# Fitting a helical minibinder to a bacterial SCP2 domain

A surface rich in methionine, leucine, isoleucine and phenylalanine poses a problem of shape. Such side chains offer no hydrogen-bonding pattern to steer a partner, so recognition depends largely on fit. Our target, an SCP2 domain-containing protein from Gammaproteobacteria, has a site like this, with lysines and an arginine around it. The binder has 63 residues and meets it with two helices.

Target sequence: MKFWFLLLILGWRMRWLANHNDAFKEKLEEKDTVLQFRTESAKVARYYIIRDQKVKPCAGLHPKPNMCMSFKDAEYAYRTIMNASKDKMAFMKGMGSKEIVVTGEAQEMMWFMSLIKFFPPKKKKK

Starting binder: DDDIEEFLDETDKLNKKLNKIFNKEQKAGKKSPTTQKLAAFLFAYAIAVIIKSLADDIDDDDN

A model of the two together, with the target as the first chain:
């Protein structure tokens, strides 16, 4: 699996939540913001327009994203994401070495973090 | 493991505390670099953890 596919999954989950979860949709009220993910070279780039209580996943780079998370390259991004819970230290090191770069206003980031409890799927399915 | 629920609950509590601190600093006309750095780290790390959780759910398909 590759970094671009992880971004597709994220986009599908956010759009699904905005359409099917009333509590999540309510949190989007009056929001008009853009979340960007990318590699340094932009070989992988996707952004999400969060507006009118909807989420629109898009390919490429937005000219003025409000929040941006950048990784050194796609292989690094995939490994780092997939190991994040097992090796928090490596994630911290990546941010310290600027292999992971986050830009944007803290208030937008804190708002987005208020949504993260909605993202995980159900714990168990038959 | 159900560690992700504990992670999400702790992250939500920290985010609420961080937001209160940020709002107080903003009303006082000051911004703390530490508050912004903590917000950026929690944002990035929380996103990585939830993306992995979503990817793991897809990989759990029966073979």
């Amino acid at each position: 699996m590759k970094f671009w596919f992880l971004l597709l999954i994220l986009g599908w989950r956010m759009r699904w939540l905005a359409n099917h979860n009333d509590a999540f949709k309510e949190k989007l009220e009056e929001k008009d913001t853009v979340l960007q993910f990318r590699t340094e070279s932009a070989k992988v780039a996707r952004y999400y327009i969060i507006r009118d209580q909807k989420v629109k996943p898009c390919a490429g780079l937005h000219p003025k994203p409000n929040m941006c998370m950048s990784f050194k390259d796609a292989e690094y991004a995939y490994r780092t994401i997939m190991n994040a819970s097992k090796d928090k230290m490596a994630f911290m090191k990546g941010m310290g070495s600027k292999e992971i770069v986050v830009t944007g206003e803290a208030q937008e980031m804190m708002w987005f973090m208020s949504l993260i409890k909605f993202f995980p799927p159900k714990k168990k399915k038959k | 493991d159900d560690d992700i629920e504990e992670f999400l609950d702790e992250t939500d509590k920290l985010n609420k505390k961080l937001n209160k601190i940020f709002n107080k600093e903003q009303k006082a006309g000051k911004k703390s670099p530490t508050t912004q750095k903590l917000a950026a780290f929690l944002f990035a790390y929380a996103i990585a953890v939830i993306i992995k959780s979503l990817a793991d759910d897809i990989d759990d398909d029966d073979n």

Every structure and binding verdict here comes from prediction, not measurement. A script picks substitutions in the binder and applies them to the working design, the best so far. They are carried forward only if they improve on it.

1. What does glutamate 5 to arginine do on the first helix? Predicted binding is about the same. Glu5 forms a salt bridge with the target's Lys123, whereas Arg5 only grazes target Pro121 and Lys122. Since reversing the charge costs nothing evident, that bridge probably contributes little.

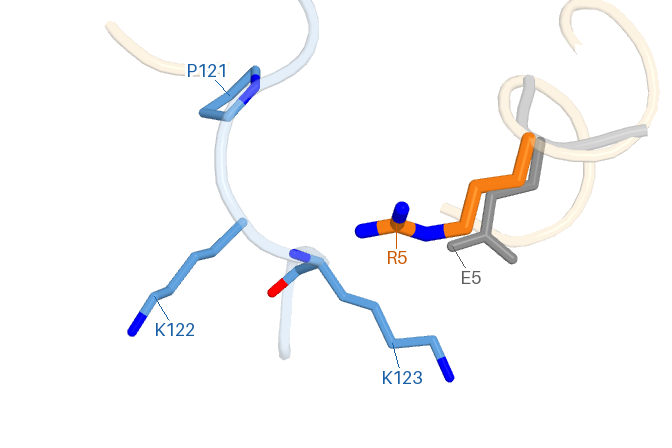
Glutamate 5 to arginine near target Pro121, Lys122 and Lys123, with the old side chain gray, the new one orange and target residues blue. The close-ups each come from a single predicted structure, whose polar contacts are dashed; some don't hold up in repeat predictions, and the text doesn't count them.

2. How do leucine 8 to valine, asparagine 19 to methionine and alanine 55 to phenylalanine fare together? Predicted binding is stronger, and this becomes the working design. On the first helix, Val8 keeps target Ile116, Lys117 and Pro120, and Met19 keeps target Met110. On the second, Ala55 touches only target Met82, while Phe55 also reaches Phe5, Leu6 and Ile9. A ring covering that nonpolar patch is a plausible explanation, though no substitution is tested alone.

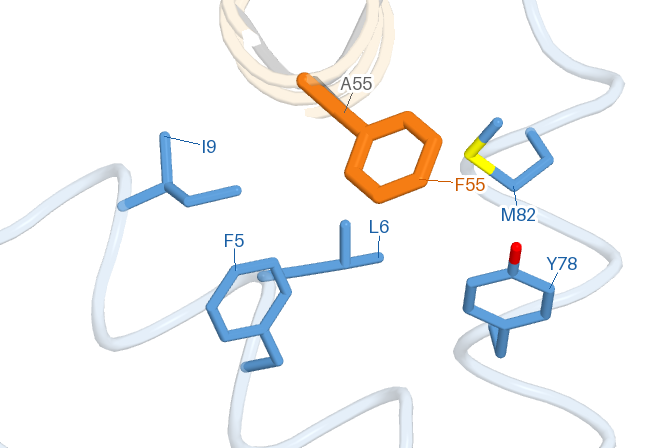
Alanine 55 to phenylalanine beside target Phe5, Leu6, Ile9, Tyr78 and Met82.

3. What about phenylalanine 22 to leucine, leucine 42 to phenylalanine and valine 49 to leucine? The design is predicted to bind far worse. Leu22, on the first helix, loses target Met110. On the second, Phe42 picks up that methionine and Leu49 adds target Ala84. Hydrogen bonds to target Gln107 and a salt bridge to Glu105 also appear, so the contacts do not readily explain the drop.

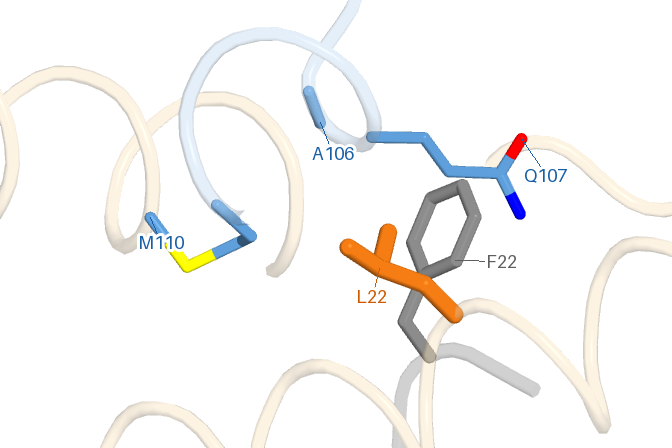
Phenylalanine 22 to leucine beside target Ala106, Gln107 and Met110.

4. Does isoleucine 50 to arginine suit the second helix? Predicted binding is much weaker. Arg50 keeps the isoleucine's target neighbors, Ile116, Phe119 and Pro120, and adds a hydrogen bond to the Ile116 backbone. One such bond probably cannot repay the cost of holding a charge among nonpolar groups. The binder's Phe43 also loses target Met113.

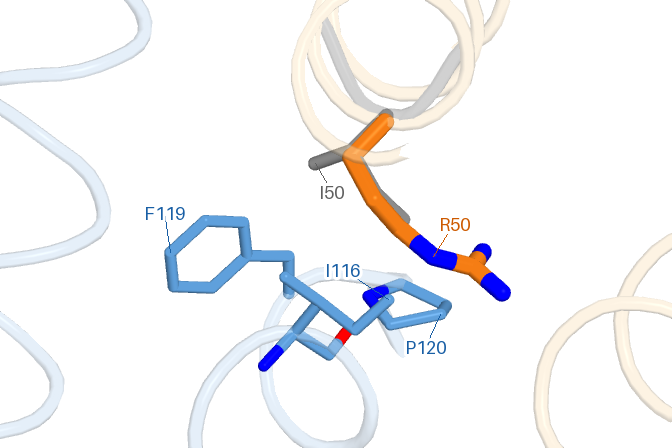
Isoleucine 50 to arginine among target Ile116, Phe119 and Pro120.

5. What follows from asparagine 23 to alanine? The prediction hardly moves. Neither side chain makes lasting contact with the target from this spot on the first helix, so removing the amide presumably takes little from the interface.

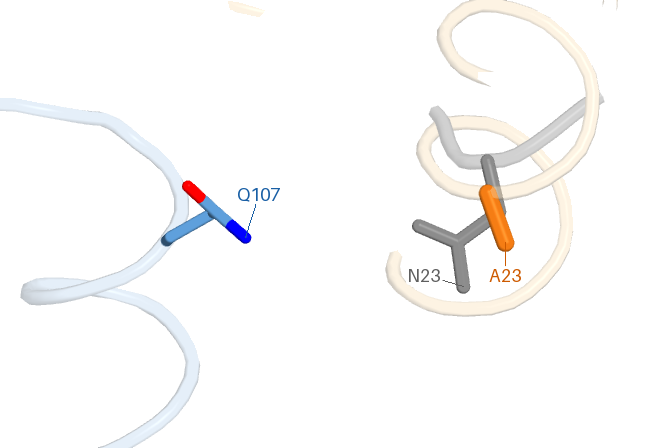
Asparagine 23 to alanine near target Gln107.

6. How does the site take threonine 11 to tryptophan, methionine 19 to isoleucine and alanine 44 to tryptophan? This design scores far below the working design. Trp11 hydrogen-bonds to the backbone of target Met113, which threonine only brushes, and Ile19 stays on target Met110. On the second helix, Ala44 already sits against target Met69, Phe91 and Met95. Trp44 adds Phe71, Thr80 and Ala84, but both it and the binder's Phe41 lose Met95. Crowding is a reasonable suspicion, although any of the three could be responsible.

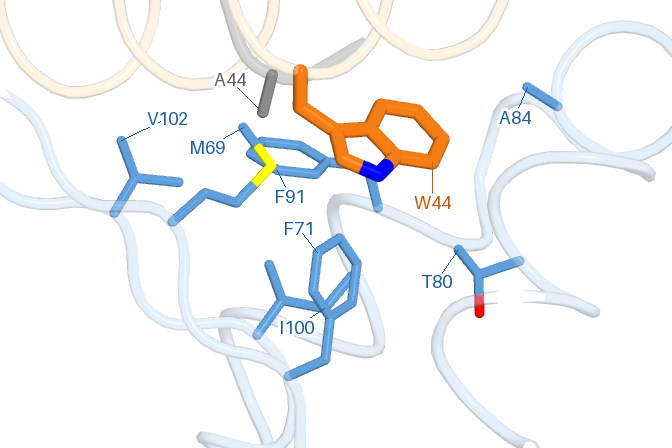
Alanine 44 to tryptophan among target residues including Met69, Phe71, Thr80, Ala84 and Phe91.

7. What comes of leucine 42 to proline, alanine 46 to glutamate and isoleucine 58 to leucine, all on the second helix? Predicted binding is weaker. Pro42 still touches target Met113, but proline lacks the backbone NH that a helix uses for hydrogen bonding. Glu46 bonds to the Met113 backbone while putting a charge where alanine lies against Met113 and Ile116. Either could outweigh Leu58's added contact with target Phe5.

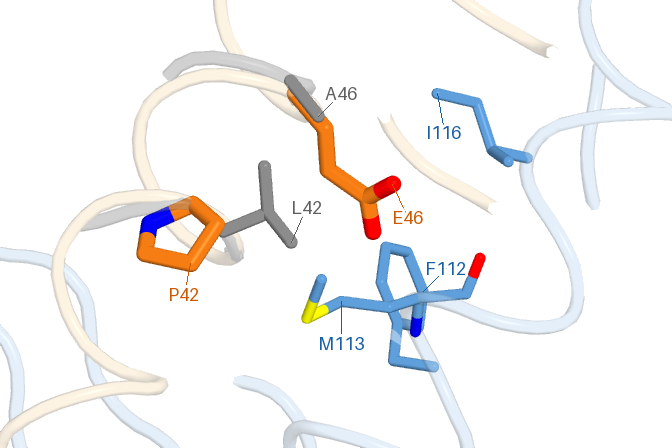
Alanine 46 to glutamate and leucine 42 to proline beside target Phe112, Met113 and Ile116.

8. Does phenylalanine 41 to isoleucine matter? Yes: the design is predicted to bind better and takes over as the working design. Ile41 gives up target Lys88 but keeps Met92 and Met95, while the binder's Gln36 and Ala39 gain target Ala106 and Met110, respectively. The smaller, still nonpolar side chain may let this end of the second helix settle more comfortably, even though binder Lys16 now lies near the similarly charged target Lys117.

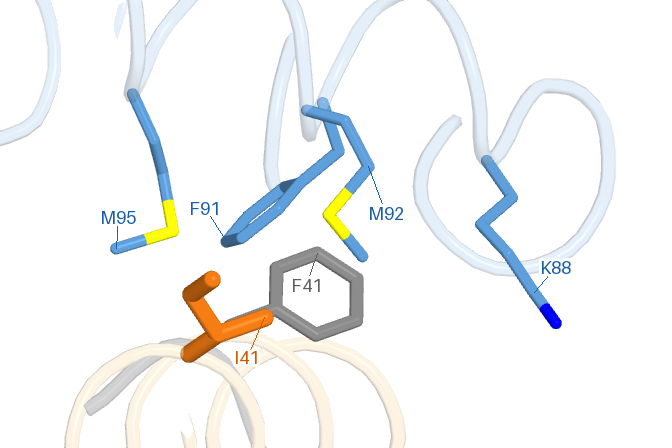
Phenylalanine 41 to isoleucine beside target Lys88, Phe91, Met92 and Met95.

9. What happens with isoleucine 4 to phenylalanine, at the start of the first helix? It scores below the working design. Both side chains rest on target Pro120, so the ring finds no new partner, and the binder's Val8 loses its own contact with that proline. The extra bulk may disturb the neighboring packing.

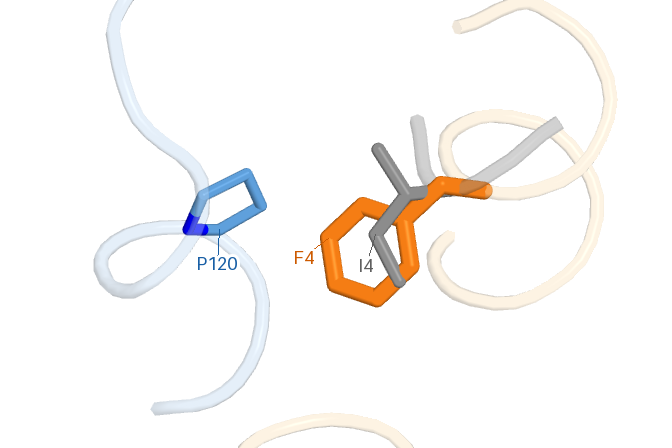
Isoleucine 4 to phenylalanine against target Pro120.

10. How does glutamate 5 to arginine behave in the current working design? Predicted binding is again essentially unchanged. Here neither residue holds a steady contact with the target, which fits the idea that the original salt bridge is dispensable.

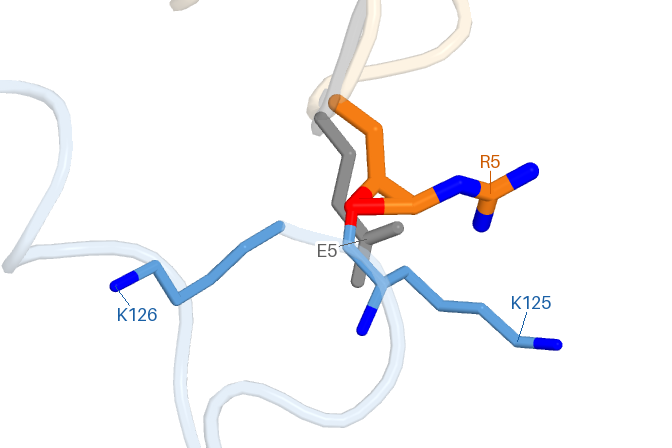
Glutamate 5 to arginine near target Lys125 and Lys126.

11. And glutamate 5 to arginine combined with alanine 48 to leucine and isoleucine 50 to valine? The result scores level with the working design, which stays in place. Arg5 now hydrogen-bonds to the backbone of target Pro120 and Pro121. Leu48 adds target Phe71 and Ala84 to alanine's partners, Ile81 and Phe91. Val50 lets go of target Pro120 but retains Ile116 and Phe119. These substitutions may each be neutral, or their effects may cancel.

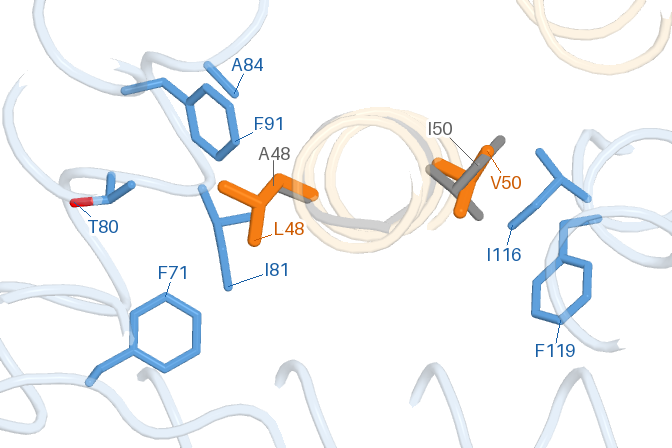
Alanine 48 to leucine and isoleucine 50 to valine, with target residues including Phe71, Ile81, Phe91, Ile116 and Phe119.

12. What is the effect of aspartate 1 to asparagine? There is no clear change in predicted binding. Both residues merely skim target Lys123 from the binder's tip, so the lost negative charge probably has little role.

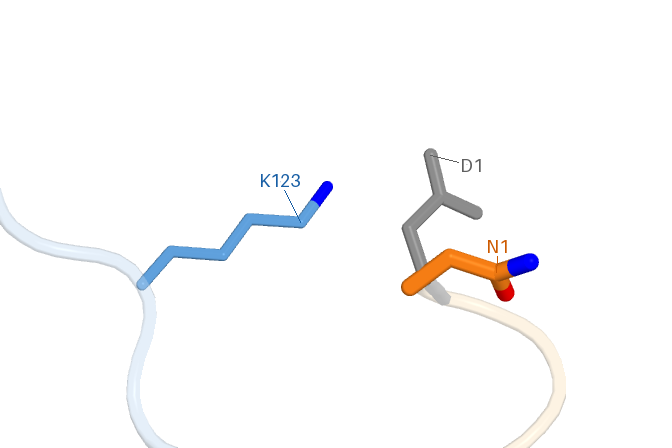
Aspartate 1 to asparagine near target Lys123.

13. How does valine 49 to phenylalanine sit on the second helix? The design is predicted to bind worse. Val49 lies against target Ser85, whereas Phe49 leaves it for Ile116 and Pro120, and the binder's Val8 loses Pro120. The ring may be competing for surface that the binder already covers.

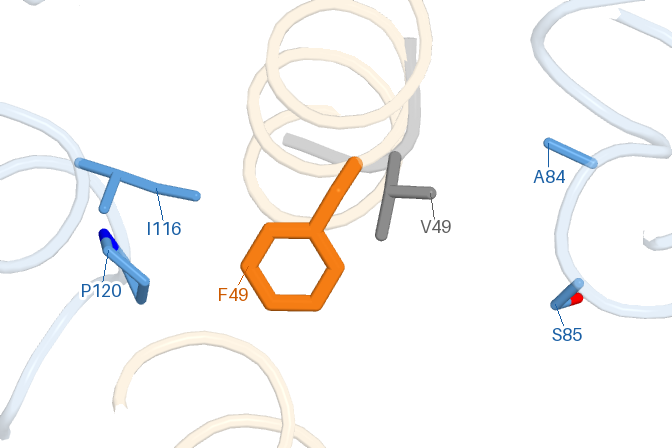
Valine 49 to phenylalanine with target Ala84, Ser85, Ile116 and Pro120.

14. What do valine 8 to methionine, tyrosine 45 to valine and leucine 54 to tryptophan produce? Predicted binding is far weaker. Tyr45 hydrogen-bonds to the backbone of target Ala84 and packs against Ala84, Lys88, Phe91 and Met92, while the short Val45 reaches only Phe91. Met8 loses target Lys117. Trp54 loses target Leu10 and trades packing on Phe119 for a backbone hydrogen bond. All three give something up, so the blame cannot be assigned to one.

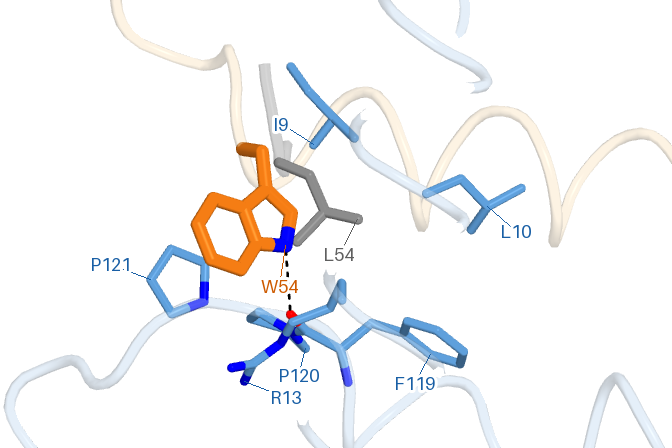
Leucine 54 to tryptophan among target residues including Ile9, Leu10, Arg13, Phe119 and Pro121.

15. What about threonine 11 to isoleucine, phenylalanine 43 to tyrosine and isoleucine 47 to arginine? The combination scores far below the working design. Ile11 keeps target Ile116. Phe43 occupies a nonpolar pocket in the target, and Tyr43 loses Leu35 and Met67 there while gaining Met69. Arg47 also reaches Met69, and brings a charge against target Phe37 and Phe112. Burying polar groups without hydrogen-bond partners is the likely cost, though the substitutions are not separated.

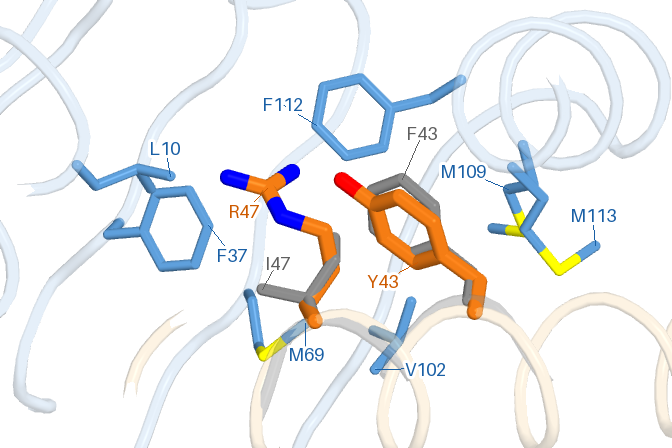
Phenylalanine 43 to tyrosine and isoleucine 47 to arginine among target residues including Phe37, Met69, Met109 and Phe112.

16. Does lysine 17 to arginine make a difference? None shows in the predicted binding. The substitution preserves the positive charge at a first-helix position where neither residue engages the target consistently.

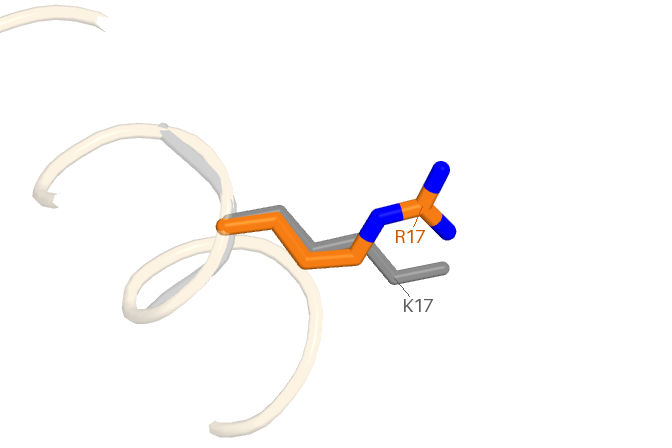
Lysine 17 to arginine, with no target residue close enough to be drawn.

The best design overall is design 8, which has a confidently modelled interface and is predicted to bind better than the starting binder. It carries leucine 8 to valine, asparagine 19 to methionine, phenylalanine 41 to isoleucine and alanine 55 to phenylalanine.

Final binder: DDDIEEFVDETDKLNKKLMKIFNKEQKAGKKSPTTQKLAAILFAYAIAVIIKSLFDDIDDDDN

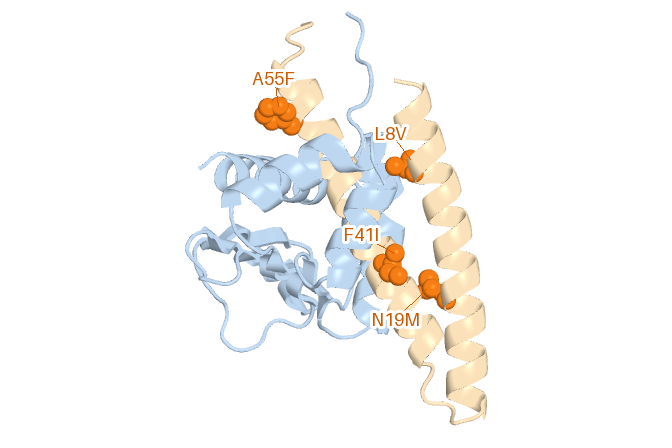
The final complex, with the target pale blue, the binder pale orange and side chains that differ from the start as orange spheres.

For this target, the predictions favor a closely fitted nonpolar face on the binder's second helix. Phe43 fills the pocket around target Leu35, Met67 and Phe112, while binder Ile47, Ile50, Ile51 and Leu54 continue the hydrophobic surface. Isoleucine is preferred to phenylalanine at binder position 41, beside target Met92 and Met95. Evidence from combined substitutions also supports a small residue at 44, tyrosine at 45 and a ring at 55.

On the first helix, the favored design sets Ile4, Val8, Met19 and Phe22 along the target stretch from Gln107 to Pro120. Binder positions 1, 5, 17 and 23 tolerate the changes tried. The predictions argue against a charge at 50 and phenylalanine at 4 or 49. Less directly, they discourage polar groups at 43, 46 and 47, and proline within the second helix. On this surface, an extra hydrogen bond is a poor reason to give up a good nonpolar fit.